# Nanobody design against a Bradyrhizobium helix-turn-helix protein

Target sequence: MMRRANEIDGIIGANLRFYRLMREMTQEQLGLAVGLSFQQIQKYEKALNRVAVSTLLDISKALDIPMVLFWTERQSAQSVTLEGREAQLPDAF

Starting nanobody sequence: QVQLVESGGGLVQAGGSLRLSCAASGSISDHYQMGWYRQAPGKQRELVATIGSNGVIRYADSVKGRFTISRDNAKNTVYLQMNSLKPEDTAVYYCRHQQIVGPLVYDYWGQGTQVTVSS

Folding the sequences together gives this model.
């Protein structure tokens, strides 16, 4: 099933917020790192604006994550923890 | 699995210097952030400095210009050079390693090392 653009923007926004929070960065800190205002970051996280691929690349570098994770759909609001390893899962909503 | 070994803490007079090190061993991914957090008694733990696997560095405003984070790739070790130390820098300093493997996030903390700056 091919997804609508708004659905993919929603996935990207949710993942942007999740990984930003895991890296313990504020929207302002992330914005400064990529030359954007915190309001622009907030709009991306809420899927109110589409994120250009070049901007996603800058964000992926600032967060130090593989860019593909932005459009990789996550299982519920929590990440999968590998058994037997210490991990911290954020309470993301 | 990642294990962290911290060293380099101690007691120093104000204006002095210390160098912290944190060696990481085990299965280290291509995507991580590693660095230092600190916690003084009765205060919340705060970021001091981090360096990513891609070389991106962050500092707390309170340490900019005085502290320098660096990495020795061959030893998987990060260093925190702390210059011009102040009594308010007194805290337990914790090494942190956070890495991404596939969609999974793993977060590791060292035992902490005490830094005490006398006035």
């Amino acid at each position: 099933m091919m997804r609508r653009a708004n659905e993919i923007d929603g996935i990207i926004g949710a993942n942007l917020r999740f990984y930003r929070l895991m890296r313990e960065m504020t929207q302002e800190q992330l914005g400064l790192a990529v030359g954007l205002s915190f309001q622009q970051i907030q709009k991306y996280e809420k899927a109110l604006n589409r994120v250009a691929v070049s901007t996603l690349l800058d964000i992926s570098k600032a967060l130090d994550i593989p860019m593909v994770l932005f459009w990789t759909e996550r299982q519920s609001a929590q990440s999968v923890t590998l058994e037997g390893r210490e991990a911290q899962l954020p309470d993301a909503f | 699995q990642v294990q962290l070994v911290e060293s380099g803490g101690g007691l120093v007079q104000a204006g002095g210097s210390l160098r912290l090190s944190c060696a990481a061993s085990g299965s280290i991914s291509d995507h991580y952030q590693m660095g230092w957090y600190r916690q003084a008694p009765g205060k919340q733990r705060e970021l001091v400095a981090t360096i990513g696997s891609n070389g991106v560095i962050r500092y707390a405003d309170s340490v900019k210009g005085r502290f320098t984070i660096s990495r020795d790739n061959a030893k998987n070790t990060v260093y925190l050079q702390m210059n011009s130390l102040k009594p308010e820098d007194t805290a337990v300093y914790y090494c942190r390693h956070q890495q991404i493997v596939g969609p999974l996030v793993y977060d590791y903390w060292g035992q902490g090392t005490q830094v005490t700056v006398s006035s």

The target is a helix-turn-helix domain-containing protein from Bradyrhizobium, or possibly one domain of it. The binder is a 119-residue nanobody (VHH), numbered sequentially and not by an antibody scheme. All structures and binding outcomes here are computed predictions, not measurements.

The site centers on two stretches of the target where helix gives way to loop, Y19 to M25 and K61 to P66. In the starting design, the binder's CDR1 and CDR2 loops gather around target D64, while binder Y37 and R96 engage target E24. CDR3 hydrogen bonds to target M22 and R23 and lies against target Y19, I65, V80 and L82. Each step edits the reference, meaning the best design so far, and is compared with it.

Step 1. The edit is L to T at position 104 in CDR3, where the leucine rests against target V80. The variant ranks about level with the reference, and the edit is not kept. The threonine finds no lasting partner, and binder H31 loses its contact with target I65. Neither lost contact appears to contribute much.

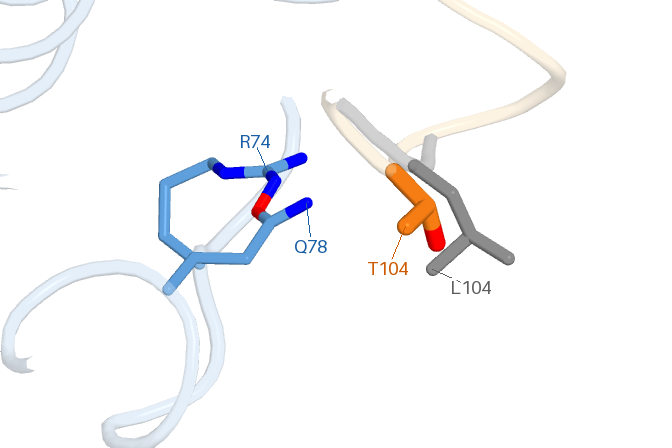
L to T at position 104, with the old binder laid onto the new pose, the old side chain in gray, the new one in orange, and target R74 and Q78 in blue. Dashes in these pictures mark polar contacts in a single prediction; the text counts only contacts that most of the models share.

Step 2. The edit is V to G at position 105 in CDR3. The valine sits against Y19 and M22 on a target helix. The change is predicted to weaken binding and is dropped. The variant cannot be placed on the target with confidence, so its contacts are unknown. Glycine removes a nonpolar side chain and loosens the backbone, and either effect could account for the loss.

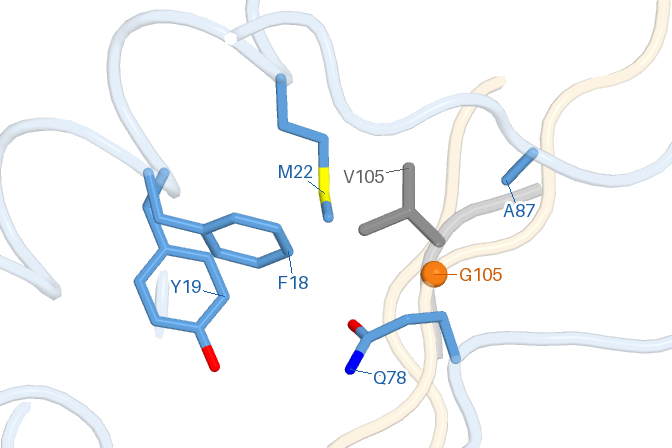
V to G at position 105, with target F18, Y19, M22, Q78 and A87.

Step 3. Two CDR2 edits come together, G to N at position 52 and S to A at position 53. The glycine only grazes target D64, while the serine hydrogen bonds to it through both backbone and side chain. The pair scores above the starting design and becomes the reference. The binder shifts, and its N52 now lies against target D64 and hydrogen bonds to the backbone of target K61 and A62. Binder A53 keeps the backbone bond to target D64. Elsewhere, binder N54 adds a side-chain bond to target D64 and contact with K61, and binder Q98 settles against target M22, while binder H31 and I100 leave target I65 and Y19, respectively. An amide plausibly suits the backbone carbonyls exposed at the end of a helix, but neither edit is tested alone, so the credit belongs to the pair.

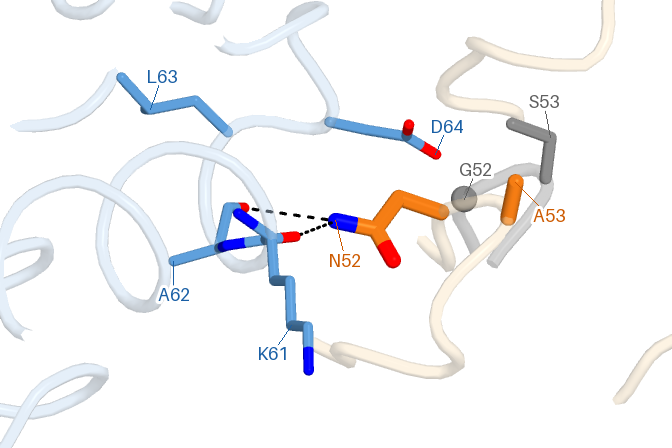
G to N at position 52 and S to A at position 53, with target K61, A62, L63 and D64.

Step 4. The edit is V to L at position 105, where the valine now contacts target M22. The variant ranks lower, so valine stays. Leucine still meets target M22 and also reaches target L89, but binder Q98 no longer rests against M22. Nonpolar character alone seems insufficient here. Leucine branches farther from the backbone than valine does, and that shape may fit less well.

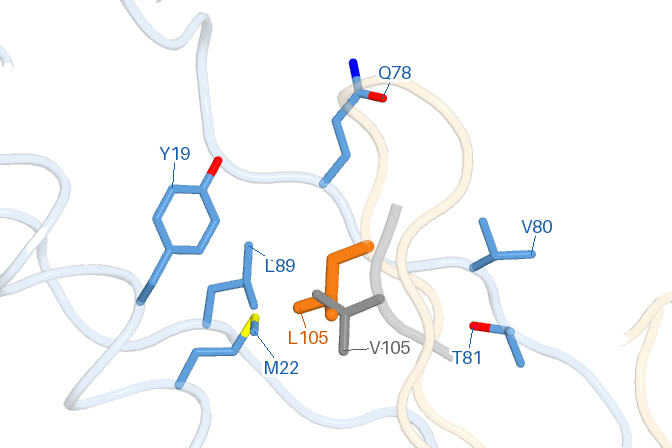
V to L at position 105, with target Y19, M22, Q78, V80, T81 and L89.

Step 5. In CDR1, the edit is Y to L at position 32, whose backbone hydrogen bonds to target D64. The result scores below the reference and is set aside. The backbone bond survives and CDR3 gains contacts with target Q78 and V80, but binder Q98 loses its side-chain hydrogen bond to target R23. The tyrosine may help arrange the neighboring loops in a way leucine cannot.

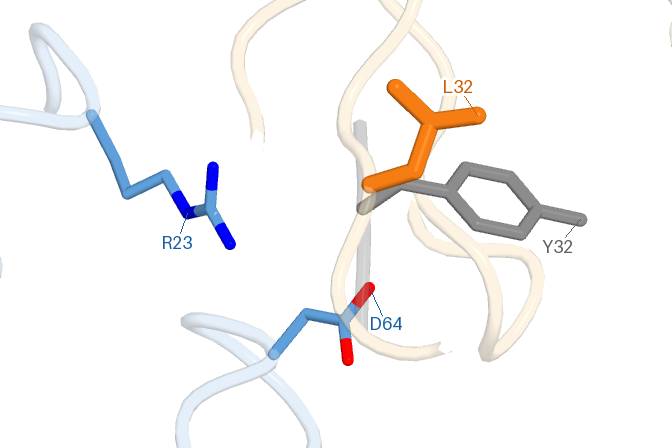
Y to L at position 32, with target R23 and D64.

Step 6. The edits are N to D at position 54 in CDR2 and Y to Q at position 108 in CDR3. The asparagine lies against target K61 and hydrogen bonds to its backbone and to target D64, while the tyrosine has no consistent partner. Together they are predicted to weaken binding greatly, and neither is kept. No reliable pose emerges. Aspartate lacks the hydrogen bond donor of asparagine and would put a negative charge beside target D64, a plausible cause, although this step alone cannot separate the edits.

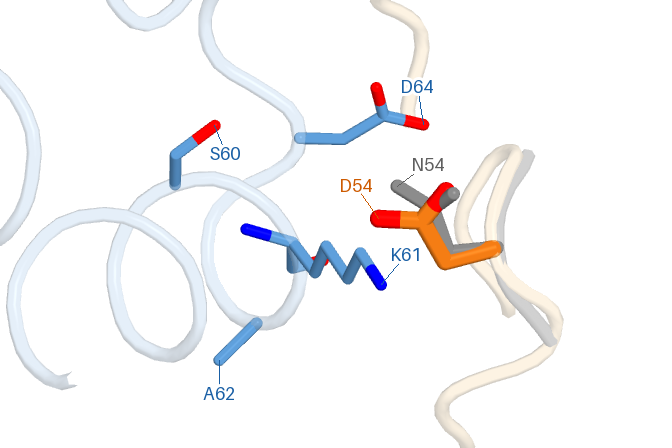
N to D at position 54, with the variant laid onto the earlier design's pose beside target S60, K61, A62 and D64.

Step 7. CDR2 receives N to E at position 52 and R to S at position 58. The asparagine bonds to the backbone of target K61 and A62 and touches D64. The arginine bonds to the backbone of target R23 and E24 and lies along M25. This variant ranks far lower and is discarded. Its placement is too uncertain to give contacts. Both edits remove donors that reach the target backbone, and glutamate adds charge near target D64, so either or both could be responsible.

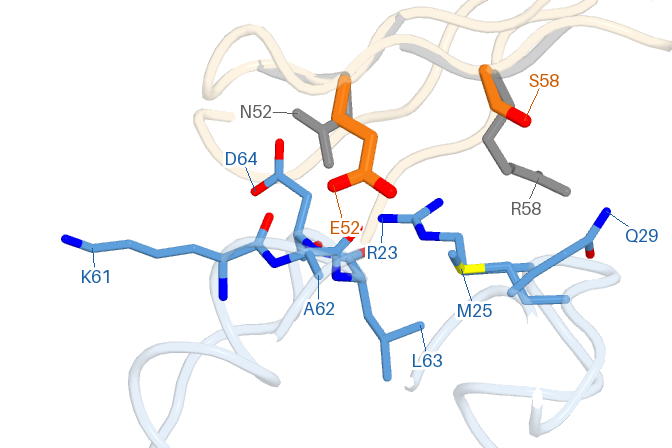
N to E at position 52 and R to S at position 58, with the variant laid onto the earlier design's pose beside target R23, M25, Q29, K61, A62, L63 and D64.

Step 8. The edit is D to Y at position 30 in CDR1, where the aspartate just brushes target D64. Predicted binding weakens, and the reference stands. The tyrosine makes equally marginal contact. The pose moves, bringing binder Y106 against target L82 and ending the packing of binder Q98 against target M22. Local contacts do not explain the result, though the shift may contribute.

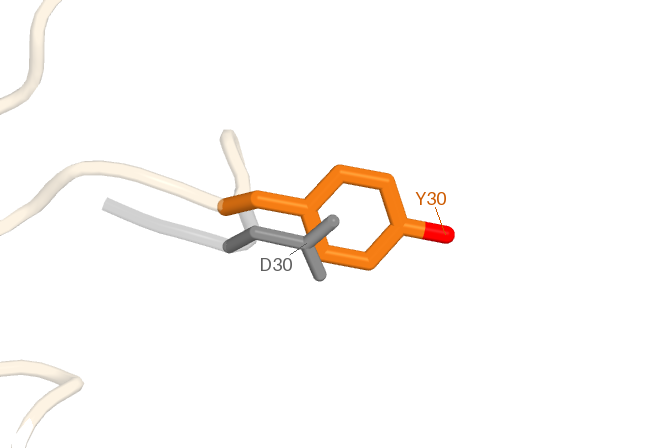
D to Y at position 30, with no target residue close enough to be drawn.

Step 9. The edit is Q to W at position 33 in CDR1. The glutamine lies against target R23. The variant scores far below the reference and is not kept. There is no dependable pose to inspect, but position 33 faces the middle of the site, where a large, rigid indole probably lacks room.

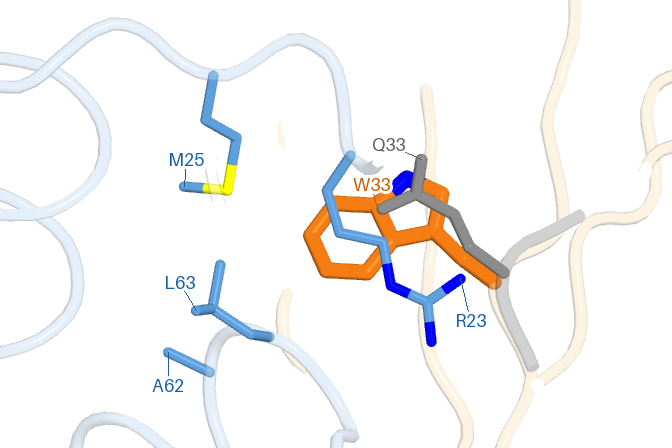
Q to W at position 33, with target R23, M25, A62 and L63.

Step 10. The edit is Y to Q at position 108, this time alone. The tyrosine has no stable contact with the target. The design ranks lower, and tyrosine is retained. Glutamine only skims target G84, so the contacts offer little explanation. The loss is smaller than in step 6, which has the same reference, suggesting that aspartate at position 54 does additional harm there.

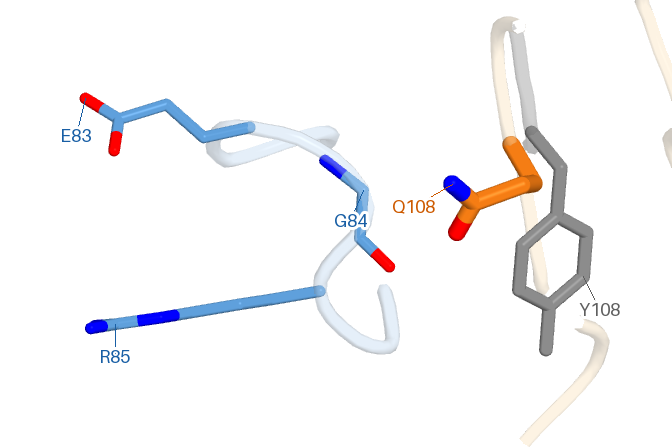
Y to Q at position 108, with target E83, G84 and R85.

Step 11. The edit is Y to E at position 106 in CDR3, where the tyrosine has no regular partner in the reference. The change is predicted to strengthen binding and is carried forward in the new reference. Glutamate makes only glancing contact with target V80 and T81, which does not explain the gain. A charged side chain may simply suit a position at the edge of the interface better than an aromatic ring.

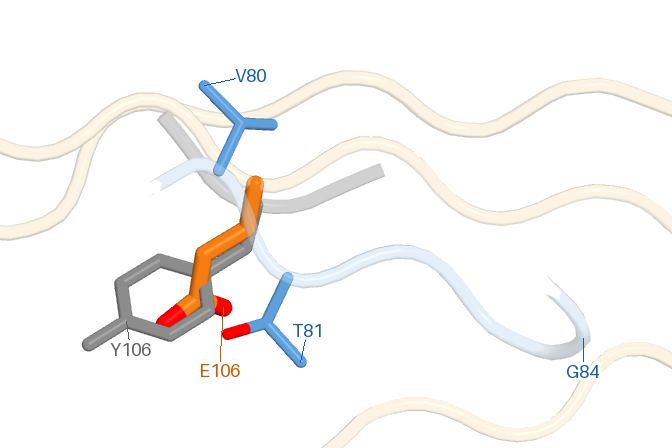
Y to E at position 106, with target V80, T81 and G84.

Step 12. The edit is Y to W at position 32, where the tyrosine now lightly touches target R23 and D64. Tryptophan scores below the reference and is dropped. Its backbone hydrogen bonds to target D64, and binder Y37 gains packing against target E24. However, binder N54 loses its backbone bond to target D64, and binder V56 leaves target A62. As with leucine, replacing this tyrosine disturbs contacts elsewhere, consistent with a role in positioning the loops.

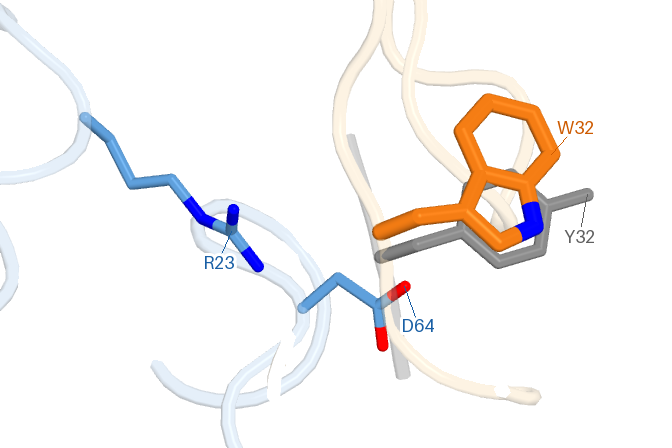
Y to W at position 32, with target R23 and D64.

Step 13. In CDR3, the edit is D to A at position 107, whose backbone hydrogen bonds to the backbone of target T81. The variant ranks lower, leaving the reference unchanged. Alanine has only faint contacts along target V80 to E83. Binder Y32 gains a backbone bond to target D64 as binder N54 loses one, and binder Y37 gains packing against target E24. The aspartate may hold CDR3 in a shape that allows the backbone pairing.

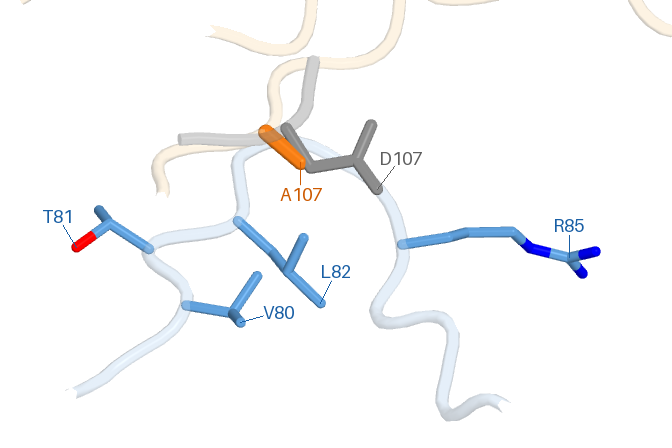
D to A at position 107, with target V80, T81, L82 and R85.

Step 14. The edits are Y to N at position 32 and N to Y at position 52. The tyrosine grazes target R23 and D64, while the asparagine lies against target D64 and bonds to the backbone of K61 and A62. The combination is predicted to weaken binding sharply and is discarded. It yields no trustworthy pose. A bulky ring at position 52 is unlikely to reproduce the amide's bonds, but other replacements at position 32 also rank lower, so the loss cannot be assigned to one edit.

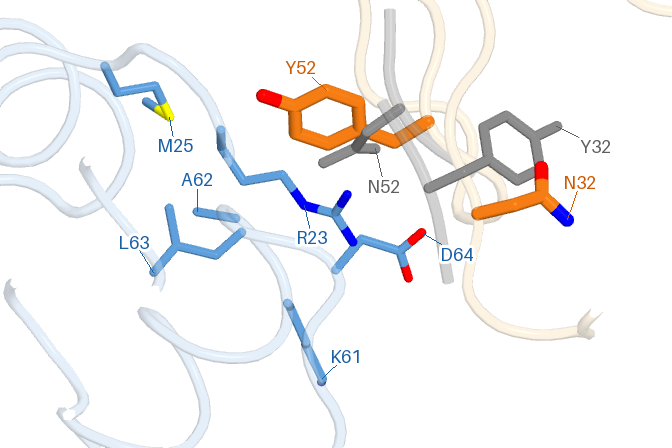
N to Y at position 52 and Y to N at position 32, with target R23, M25, K61, A62, L63 and D64.

Step 15. The edit is H to F at position 31 in CDR1. The histidine hydrogen bonds to target D64 and rests against both it and target P66. Phenylalanine ranks far lower, so histidine stays. The variant's position on the target is unresolved. Phenylalanine keeps a flat ring but has no polar nitrogen, which suggests that the bond to target D64 matters, though the extra bulk could also hurt.

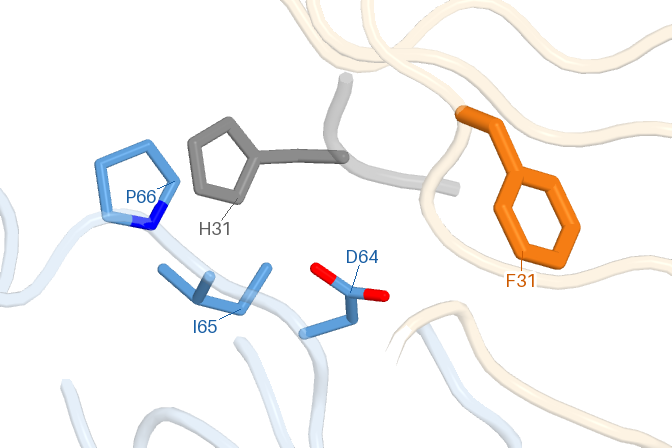
H to F at position 31, with the variant laid onto the earlier design's pose beside target D64, I65 and P66.

Step 16. The edit is G to M at position 102 in CDR3, where the glycine scarcely reaches target L69. The design scores below the reference and is set aside. Methionine lies against target P66, V68 and L69, while binder Y32 gains a backbone bond to target D64 and binder N54 loses one. The added nonpolar contact may not make up for disturbing CDR2 or for losing glycine's flexibility.

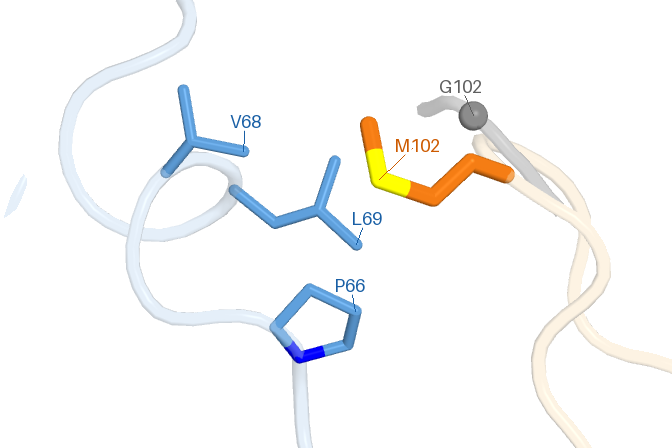
G to M at position 102, with target P66, V68 and L69.

Step 17. The edit is V to I at position 105, where the valine now contacts target M22, V80 and L89. The variant ranks higher and becomes the reference. Isoleucine keeps target M22 and trades the other contacts for target F18 on the same helix. Unlike glycine and leucine, it shares valine's branching next to the backbone, so it probably preserves the local fit while reaching slightly farther.

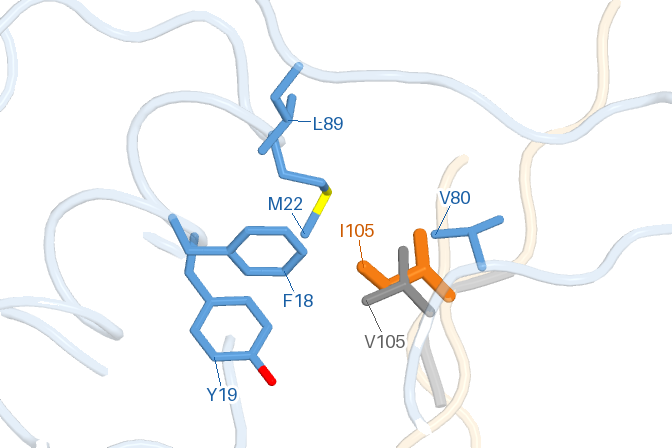
V to I at position 105, with target F18, Y19, M22, V80 and L89.

The best design overall comes from step 17: QVQLVESGGGLVQAGGSLRLSCAASGSISDHYQMGWYRQAPGKQRELVATINANGVIRYADSVKGRFTISRDNAKNTVYLQMNSLKPEDTAVYYCRHQQIVGPLIEDYWGQGTQVTVSS

It carries G to N at position 52, S to A at position 53, Y to E at position 106 and V to I at position 105. It ranks far higher than the starting design, and its interface is predicted with moderate confidence.

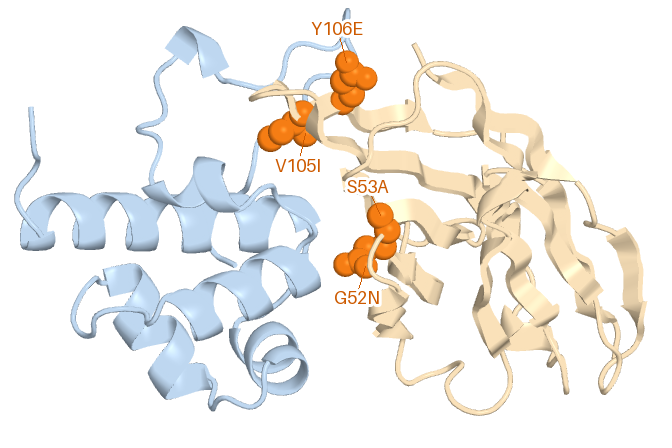
The whole final complex, with the target in pale blue, the binder in pale orange and the side chains that differ from the start as orange spheres.

The predictions favor a binder that offers hydrogen bond donors to target D64 and the exposed backbone of target K61 and A62. Binder H31, N52 and N54 supply them, along with the backbone of A53. Across target M22 to M25, the favored design uses long polar side chains: binder R58 and Q98 bond to the target backbone, binder Q33 lies against target R23, and binder Y37 and R96 hold target E24 by a hydrogen bond and a salt bridge. Several of these roles rest on modelled contacts alone. Nonpolar contact comes from binder V56 on target A62, binder I100 on target I65 and P66, and binder I105 on target F18 and M22. Position 105 favors branching next to the backbone, and position 106 favors glutamate over tyrosine for unclear reasons.

The predictions disfavor phenylalanine at binder position 31 and tryptophan at 33. On the evidence of paired edits, they also argue against acids at 52 or 54 and a large ring at 52. Binder D30, Y32, G102, D107 and Y108 all rank higher than the replacements tried, so a side chain with little direct contact is not necessarily free to change.